The target is the ribosomal processing cysteine protease Prp from Eubacteriales.

Target sequence: MTTARFFTTGSRIDAVEVTGHAGYAEEGEDIVCAAVSANLDLTSCLLADVLGLDIKTEVDDEQARIRIELPKKLDEADEMQAQNALDALMLYFVNLKARYQDFIEVMEV

Starting antibody Fv (VH and VL, each numbered sequentially): VH: QVQLVQSGAEVKKPGASVKVSCKASGYTFTSLPMHWVRQAPGQGLEWMGYIIFKNSETKYNEKFKGKATMTSDTSASTAYMELSSLRSDDTAVYYCARENIWVTAIFYWGQGTTVTVSS VL: DIVMTQSPSTLSASVGDRVTITCKASQSIGHKVAWYQQKPGKAPKLLISDRSLKRSGVPSRFSGSGSGTEFTLTISSLQPDDFATYFCQQHFTYPWTFGQGTKLEIK

Predicted structure:
């Protein structure tokens, strides 16, 4: 089971964290893990390379966890663009869940 | 927990061959590659290629085509690399290695197998 | 093949120093650079992939940065445990290629 958690303060998405299973996958899990990994990489690329933001990113072997966290403060233009990126990511994961409901969960925290 | 356990050190004469094994445990992603990487004494790292357990698909670094042959036994969760026509410059530590589920980078390394080629 | 040119070959520094190791790719690799630490007699250990994606358990003093063809590994305050050899690697395309290594020596 892949679980995507979007950490919020009010309406602001501060971070996304995805957890899965270390060391194994079933057929449906392979498709979901590949899609999630690709979109996390794209989101990181947008935030860090295109927008130039100083995001914090981490990957953990034990929980098969990957995390992307925004800086606590950004100027107004960067906040808007960062939130659009994370909103798009969340909507993508919701659409993925609609198709692969047994393999992914999406939560706001 | 993921573990990659390799066969023991080998000492060979020029012209011989050697087959190194790597047994994976706690890692069931048969569609992800098992990589092989070598390190000559006091030198850097060289990627040799990979094999995918599910379909035995291989990709070789051109430098090692004809030198290395990668095979696998999916039922034993074991990969093999055979080096042929050994020369003294094949002396190195040979690592098997695997990726993480989220990231195409090497998270899991075997302990290494030292192959020494000397007359 | 993409050539990864790592510098310096050897770096001597004191505990508490800020240390920077540089890696230059012969062509653009996007953000697909990884950094490994290797201690004598041990397999390499991944510190960072995708330029700045930190492996859990890697101390906060380690960071990766760069763009285009130039990338850096930074240790913000050197500790005795950081004595090791460091390798960069591109994981953008096959064949994967590594820098020649930087031996970090503690003064």
């Amino acid at each position: 089971m892949t679980t995507a958690r979007f950490f919020t303060t009010g309406s602001r998405i501060d971070a996304v964290e995805v957890t899965g299973h270390a060391g194994y996958a079933e057929e449906g899990e392979d498709i979901v893990c590949a899609a999630v990994s690709a979109n996390l990489d794209l989101t990181s690329c947008l935030l860090a390379d295109v927008l130039g933001l100083d995001i914090k990113t981490e990957v953990d072997d034990e929980q098969a966890r990957i995390r992307i966290e925004l800086p606590k403060k950004l100027d107004e233009a960067d906040e808007m663009q960062a939130q659009n990126a994370l909103d798009a990511l969340m909507l993508y994961f919701v659409n993925l869940k609609a198709r692969y409901q047994d393999f992914i969960e999406v939560m706001e925290v | 927990q993921v573990q990659l356990v390799q066969s023991g050190a080998e000492v060979k004469k020029p012209g011989a061959s050697v087959k190194v094994s790597c047994k994976a445990s706690g890692y069931t992603f048969t569609s992800l590659p098992m990589h092989w990487v070598r390190q000559a004494p006091g030198q850097g790292l060289e990627w040799m290629g990979y094999i995918i357990f599910k379909n035995s698909e291989t990709k070789y670094n051109e430098k090692f085509k004809g030198k290395a042959t990668m095979t696998s036994d999916t039922s034993a969760s074991t990969a093999y690399m055979e080096l042929s026509s050994l020369r003294s410059d094949d002396t190195a530590v040979y690592y098997c290695a695997r990726e993480n589920i989220w990231v195409t980078a090497i998270f899991y390394w075997g302990q290494g197998t030292t192959v020494t080629v000397s007359s | 093949d993409i050539v990864m040119t790592q510098s310096p070959s050897t770096l001597s520094a004191s505990v508490g120093d800020r240390v920077t190791i540089t890696c230059k790719a012969s062509q653009s690799i996007g953000h697909k650079v990884a950094w490994y630490q290797q201690k004598p007699g041990k397999a390499p250990k991944l510190l960072i992939s995708d330029r700045s994606l930190k492996r859990s358990g890697v101390p906060s003093r380690f960071s990766g940065s760069g763009s285009g063809t130039e990338f850096t590994l930074t240790i913000s305050s050197l500790q005795p445990d950081d004595f090791a050899t460091y390798f960069c690697q591109q994981h953008f395309t096959y064949p994967w290629t590594f820098g020649q290594g930087t031996k970090l020596e503690i003064k």

All structures and changes in binding described here come from computation, not from measurement.

## Mutant 1: VL 54

VL K54, in CDR-L2, forms backbone-to-backbone hydrogen bonds with target T57 and V59. What does K to R at position 54 do to the starting design?

Result: The mutant is a far poorer predicted binder, and the starting design remains the running best. The model cannot place the antibody reliably, so contacts offer no explanation. The charge is unchanged, which suggests that arginine's larger end group may fit badly.

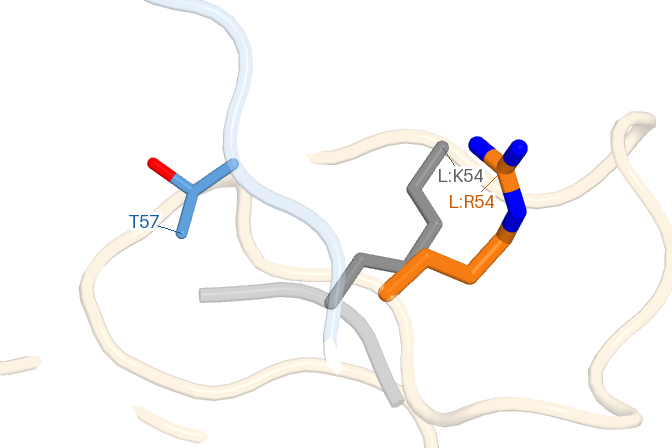
K to R at VL position 54 beside target T57, with the old side chain gray, the new one orange and the target blue. Only one of the repeated predictions is pictured each time, with dashes for its possible hydrogen bonds; the description keeps to bonds found in a majority of the models.

## Mutant 2: VH 103

VH V103, in CDR-H3, has no steady contact with the target. How does V to I at position 103 fare?

Result: The modelled interface deteriorates, and valine stays. The isoleucine only grazes target I66. VL H31 gains contacts with target C45 and D49, but VH I101 loses its packing against target C33, so the extra methyl group may shift the loop unfavorably.

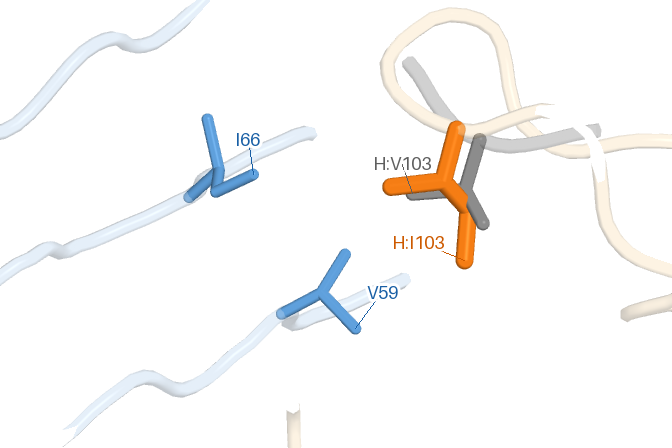
V to I at VH position 103, with target V59 and I66.

## Mutant 3: VH 100 and VL 53

VH N100, in CDR-H3, brushes target V59 and D61, while VL L53, in CDR-L2, lies against target T57, E58, V59 and I66. What follows from N to F at VH position 100 with L to A at VL position 53?

Result: The modelled interface improves greatly, and this mutant becomes the running best. VH F100 rests on target V59, D61 and A64, while VL A53 touches only target T57. Nearby, VH W102 trades packing against target A64 for S37, and VH V103 reaches target V59, although VL H31 and S52 lose hydrogen bonds. The ring probably buries nonpolar surface that asparagine left exposed, and alanine may make room, but their contributions cannot be separated here.

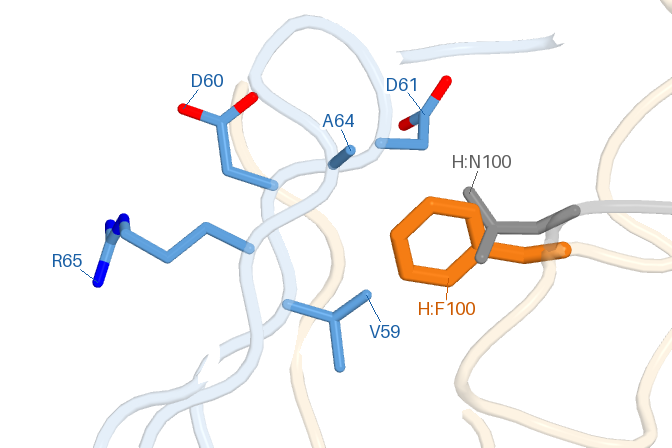
N to F at VH position 100, with target V59, D61 and A64.

## Mutant 4: VH 26 and 27

In CDR-H1, VH G26 skims target A22, G23 and Y24, and the backbone of VH Y27 hydrogen-bonds to that of target G23. What is the effect of G to E at position 26 with Y to D at position 27?

Result: Predicted binding is about the same, and neither substitution is kept. VH D27 preserves the backbone bond and VH E26 grazes target Y24, while VH T28 loses contacts with target G23 and Y24. Neither acid forms a salt bridge, which may be why the charges add nothing.

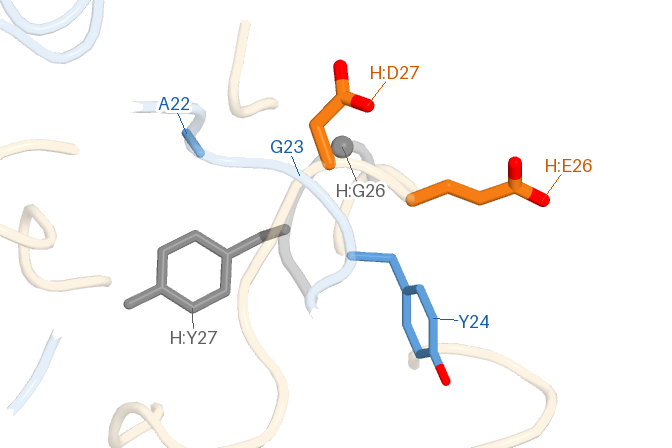
G to E at VH position 26 and Y to D at VH position 27, with target A22, G23 and Y24.

## Mutant 5: VH 102

VH W102, in CDR-H3, sits among target T2, V18, C33, V36, S37, R65 and I66 and hydrogen-bonds to the backbone of target A64. What happens with W to V at position 102?

Result: The substitution is predicted to destabilize the complex severely and is dropped. Valine reaches only target S37 and I66. It seems too small to fill this largely nonpolar pocket, and its side chain cannot donate a hydrogen bond as the indole ring does.

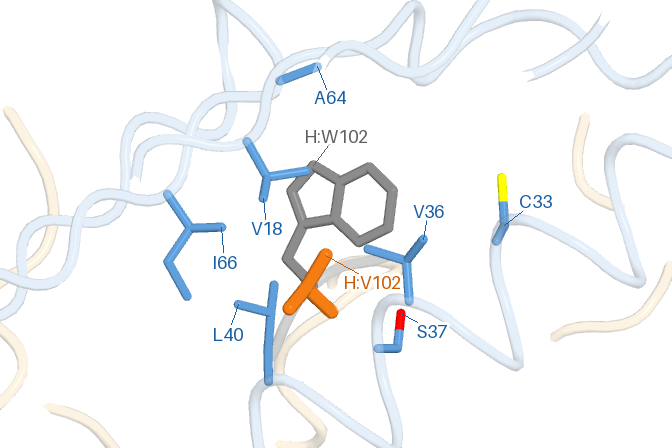
W to V at VH position 102, with target V18, C33, V36, S37, A64 and I66.

## Mutant 6: VL 32 and 53

VL K32, in CDR-L1, forms a salt bridge with target D41, and VL A53 touches target T57. How does the complex respond to K to R at position 32 with A to V at position 53?

Result: This is a much poorer predicted binder, so the running best stands. No dependable binding geometry emerges. Both substitutions add bulk, making crowding plausible, but either or both could be responsible.

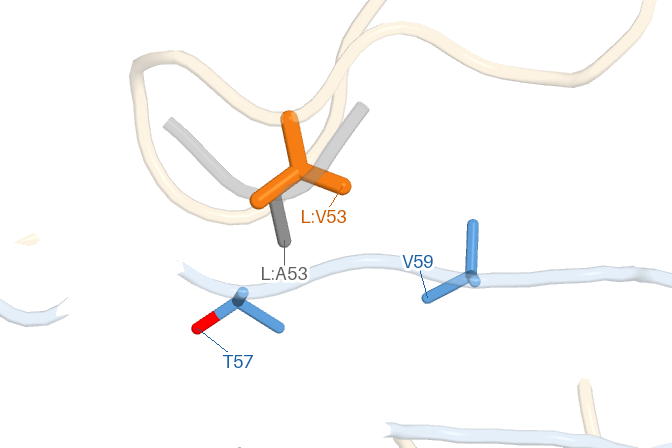
A to V at VL position 53, with target T57 and V59.

## Mutant 7: VH 56

VH S56, in CDR-H2, makes no lasting contact with the target. What does S to G at position 56 do?

Result: The modelled interface is essentially unchanged, and serine is retained. Glycine makes no steady contact either, so this position probably lies outside the binding surface.

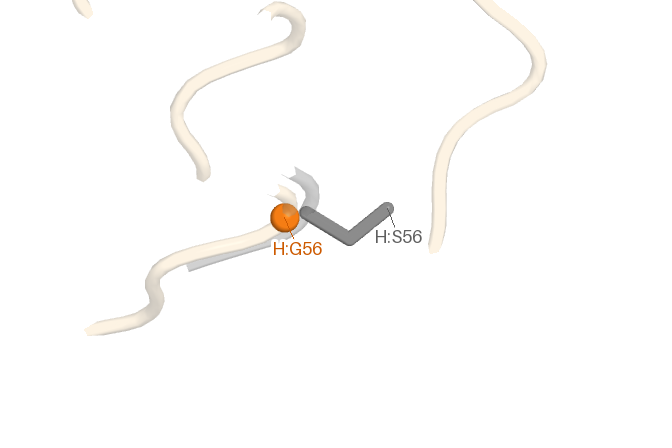
S to G at VH position 56, with no target residue near enough to draw.

## Mutant 8: VL 54

In the running best, the backbone of VL K54 hydrogen-bonds to that of target V59. What comes of K to T at position 54?

Result: The substitution is predicted to stabilize the complex and joins the running best. VL T54 pairs with the backbones of both target T57 and V59. Elsewhere, VH T28 gains a hydrogen bond to the backbone of target Y24, and VH V103 loosens from target V59. Short, beta-branched threonine favors an extended backbone, which may suit pairing with this target strand better than lysine or arginine does.

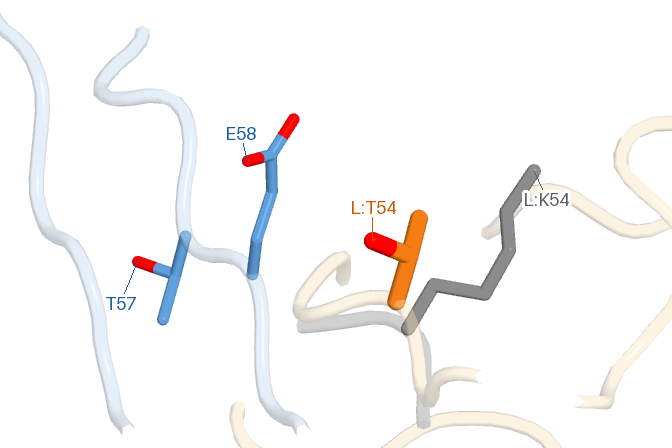
K to T at VL position 54, with target T57 and E58.

## Mutant 9: VH 28

VH T28, in CDR-H1, lies against target G23 and Y24 and hydrogen-bonds to their backbones. How does T to L at position 28 compare?

Result: Predicted binding holds level, and threonine stays. Leucine has no hydroxyl for those bonds and only brushes target Y24 and A25. The bonds may be worth little because water can replace them.

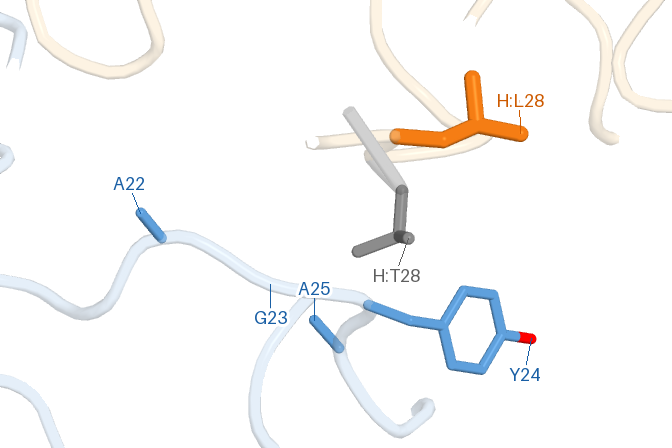
T to L at VH position 28, with target A22, G23, Y24 and A25.

## Mutant 10: VH 29 and 100

VH F29, in CDR-H1, touches target A25, and VH F100 covers target V59, D61 and A64. What follows from F to S at position 29 with F to I at position 100?

Result: The modelled interface deteriorates sharply, and both phenylalanines remain. VH S29 has no steady contact, and VH I100 keeps only target D61. A salt bridge appears between VL R51 and target D49, but the lost nonpolar packing probably outweighs it. Each substitution's share is unknown.

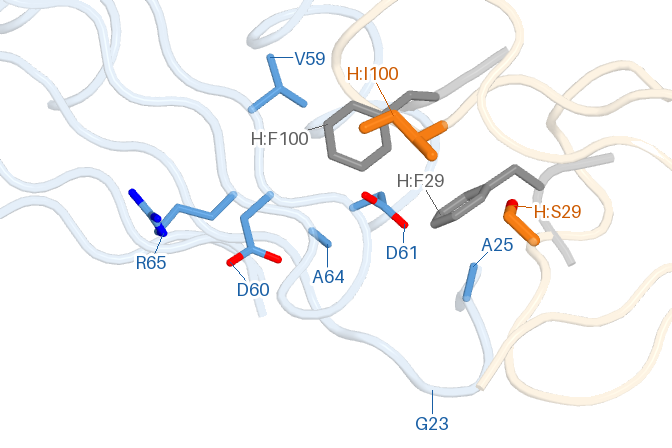
F to S at VH position 29 and F to I at VH position 100, with target A25, V59, D61 and A64.

## Mutant 11: VH 100

The ring of VH F100 spans target V59, D61 and A64. What does F to V at position 100 do alone?

Result: The mutant is a poorer predicted binder and is set aside. Valine touches only target D61. VH F107 also loses target V59, VH Y108 its hydrogen bond to target D61, and VH K54 its salt bridge to target D30. Being nonpolar seems insufficient here, since valine, like isoleucine and asparagine, lacks the ring's reach.

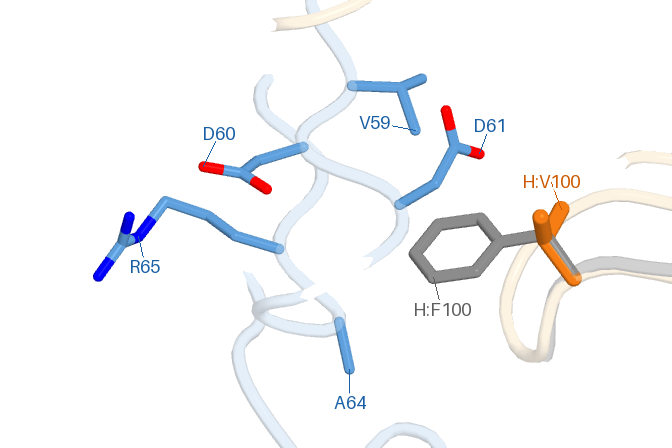
F to V at VH position 100, with target V59, D61 and A64.

## Mutant 12: VH 54 and 101

VH K54, in CDR-H2, forms a salt bridge with target D30. VH I101, in CDR-H3, touches target C33 and hydrogen-bonds through its backbone to target S37. How does K to R at position 54 with I to P at position 101 fare?

Result: The pair is predicted to destabilize the complex and is not kept. VH R54 merely grazes target E27 and D30. VH P101 preserves isoleucine's contacts, but VH W102 loses its hydrogen bond to target A64. The cause could be the missing salt bridge, proline's constraint on the loop, or both.

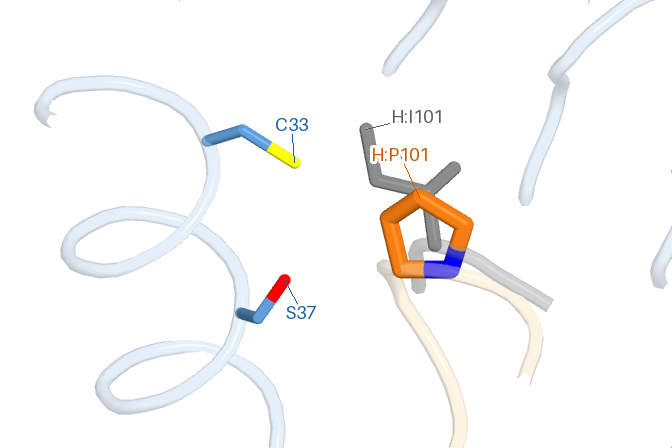
I to P at VH position 101, with target C33 and S37.

## Mutant 13: VL 55

VL R55, in CDR-L2, makes a salt bridge with target D61. What happens with R to S at position 55?

Result: The modelled interface deteriorates greatly, so arginine stays. Serine only skims target V59, and VH Y108 loses its hydrogen bond to target D61. A new bond from VL S56 to target D60 does not compensate. Arginine probably balances the charge of an aspartate that the binder's aromatic rings partly cover.

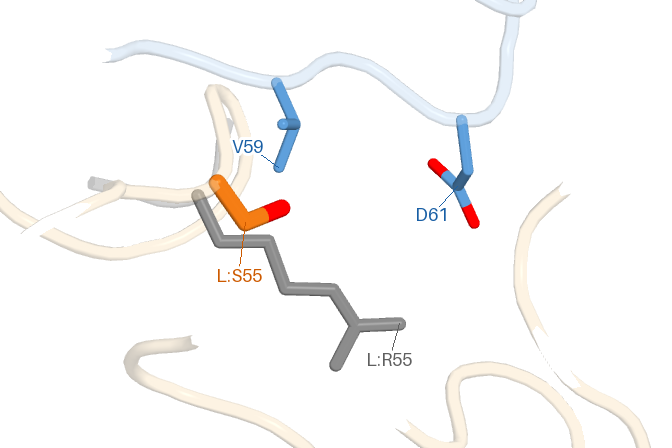
R to S at VL position 55, with target V59 and D61.

## Mutant 14: VH 27 and 103

In the running best, VH Y27 has no steady target contact, and VH V103 lightly touches target V59 and I66. What is the effect of Y to M at position 27 with V to I at position 103?

Result: This mutant is a better predicted binder and becomes the running best. VH M27 lies along target H21, A22 and G23, and VH I103 settles against target I66, while VH T28 loses contacts with target Y24. Flexible methionine may follow the target loop better than tyrosine does. Isoleucine alone was unfavorable in the starting design, so either methionine outweighs its cost or the altered surroundings now accommodate it.

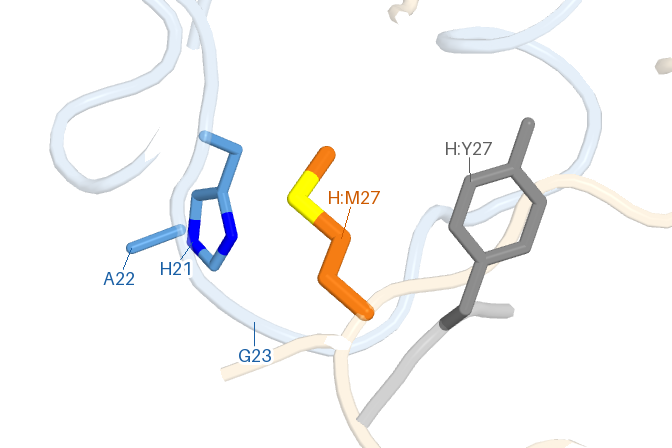
Y to M at VH position 27, with target H21, A22 and G23.

## Mutant 15: VH 102 and 107

VH W102 occupies its pocket, now also touching target G20 and L40. VH F107, also in CDR-H3, rests on target V59 and D61. What comes of W to L at position 102 with F to K at position 107?

Result: The substitutions are predicted to destabilize the complex greatly, and both are discarded. The model finds no reliable placement from which to read contacts. Leucine may underfill the pocket, and lysine may cover target V59 poorly, but neither effect is isolated.

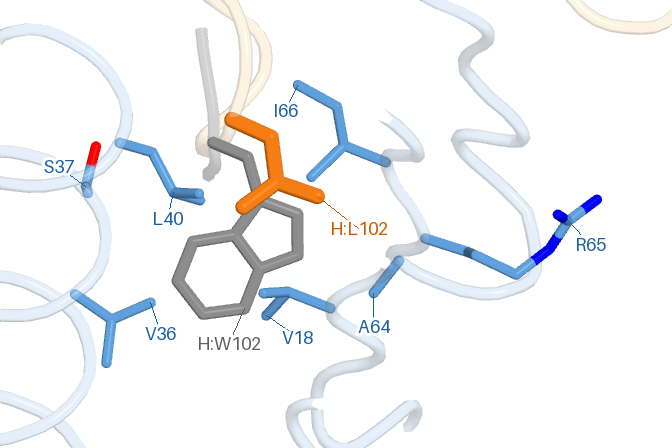
W to L at VH position 102, laid onto the earlier design's pose, with target V18, V36, L40 and I66.

## Mutant 16: VH 102 and VL 54

VH W102 fills the same pocket, and VL T54 pairs with the backbones of target T57 and V59. What follows from W to I at VH position 102 with T to Y at VL position 54?

Result: A far poorer predicted binder emerges, leaving the running best unchanged. Its position on the target is uncertain. Given the outcome with valine at VH 102, losing tryptophan could be explanation enough, and tyrosine's own effect remains unknown.

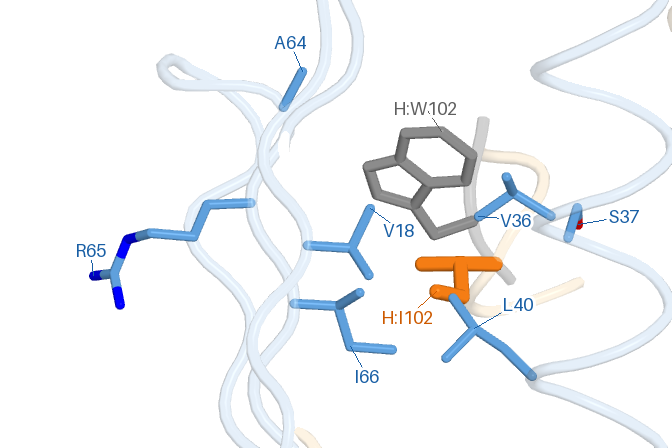
W to I at VH position 102, laid onto the earlier design's pose, with target V18, V36, L40 and I66.

## Mutant 17: VH 27 and 107

VH M27 contacts target H21, A22 and G23, and VH F107 contacts target V59 and D61. How does M to L at position 27 with F to S at position 107 compare?

Result: The modelled interface deteriorates, and neither substitution is adopted. VH L27 keeps target A22 and G23 but misses H21, while VH S107 only grazes target D61. Reduced packing at either site could account for the decline.

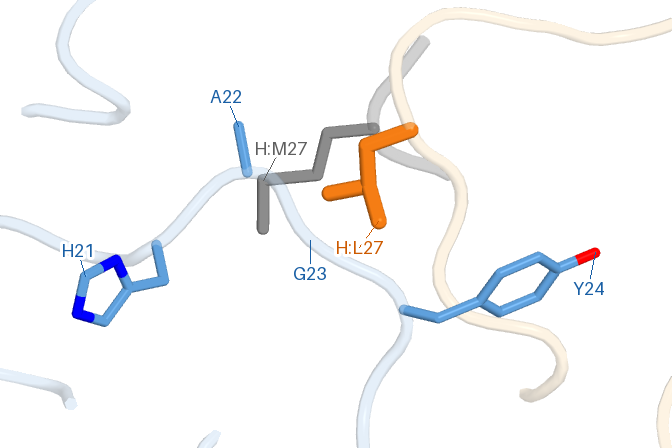
M to L at VH position 27, with target H21, A22, G23 and Y24.

## The final design

Mutant 14 is the overall best and a far better predicted binder than the starting design. In VH it carries Y to M at position 27, N to F at position 100 and V to I at position 103. In VL it carries L to A at position 53 and K to T at position 54.

Final sequence: VH: QVQLVQSGAEVKKPGASVKVSCKASGMTFTSLPMHWVRQAPGQGLEWMGYIIFKNSETKYNEKFKGKATMTSDTSASTAYMELSSLRSDDTAVYYCAREFIWITAIFYWGQGTTVTVSS VL: DIVMTQSPSTLSASVGDRVTITCKASQSIGHKVAWYQQKPGKAPKLLISDRSATRSGVPSRFSGSGSGTEFTLTISSLQPDDFATYFCQQHFTYPWTFGQGTKLEIK

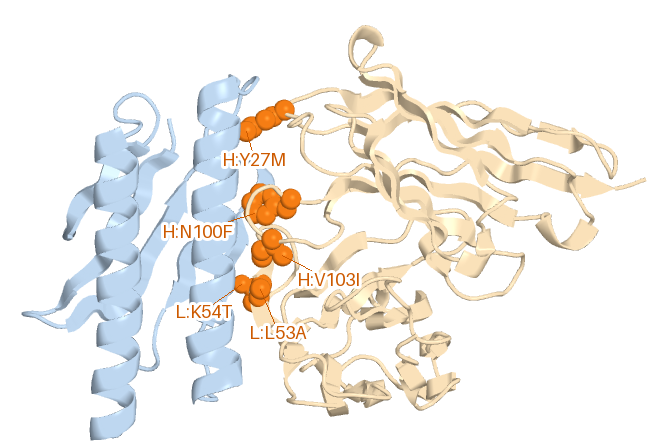
The final complex, with the target pale blue, the binder pale orange and the side chains that differ from the start as orange spheres.

## What this target wants

The predictions favor tryptophan at VH 102, filling the pocket around target V18, V36 and I66 and bonding to the backbone of target A64. Around target V59 and D61, they favor phenylalanine at VH 100, probably another at VH 107, and a salt bridge from arginine at VL 55. Threonine is preferred at VL 54, where the backbone pairs with the target strand. Methionine at VH 27, isoleucine at VH 103 and alanine at VL 53 have support only as parts of paired substitutions, while VH 26, 28 and 56 tolerate the substitutions tried.

The predictions argue against smaller aliphatic side chains at VH 100 or 102 and against removing the charge at VL 55. They also caution against treating lysine and arginine as interchangeable, most clearly at VL 54.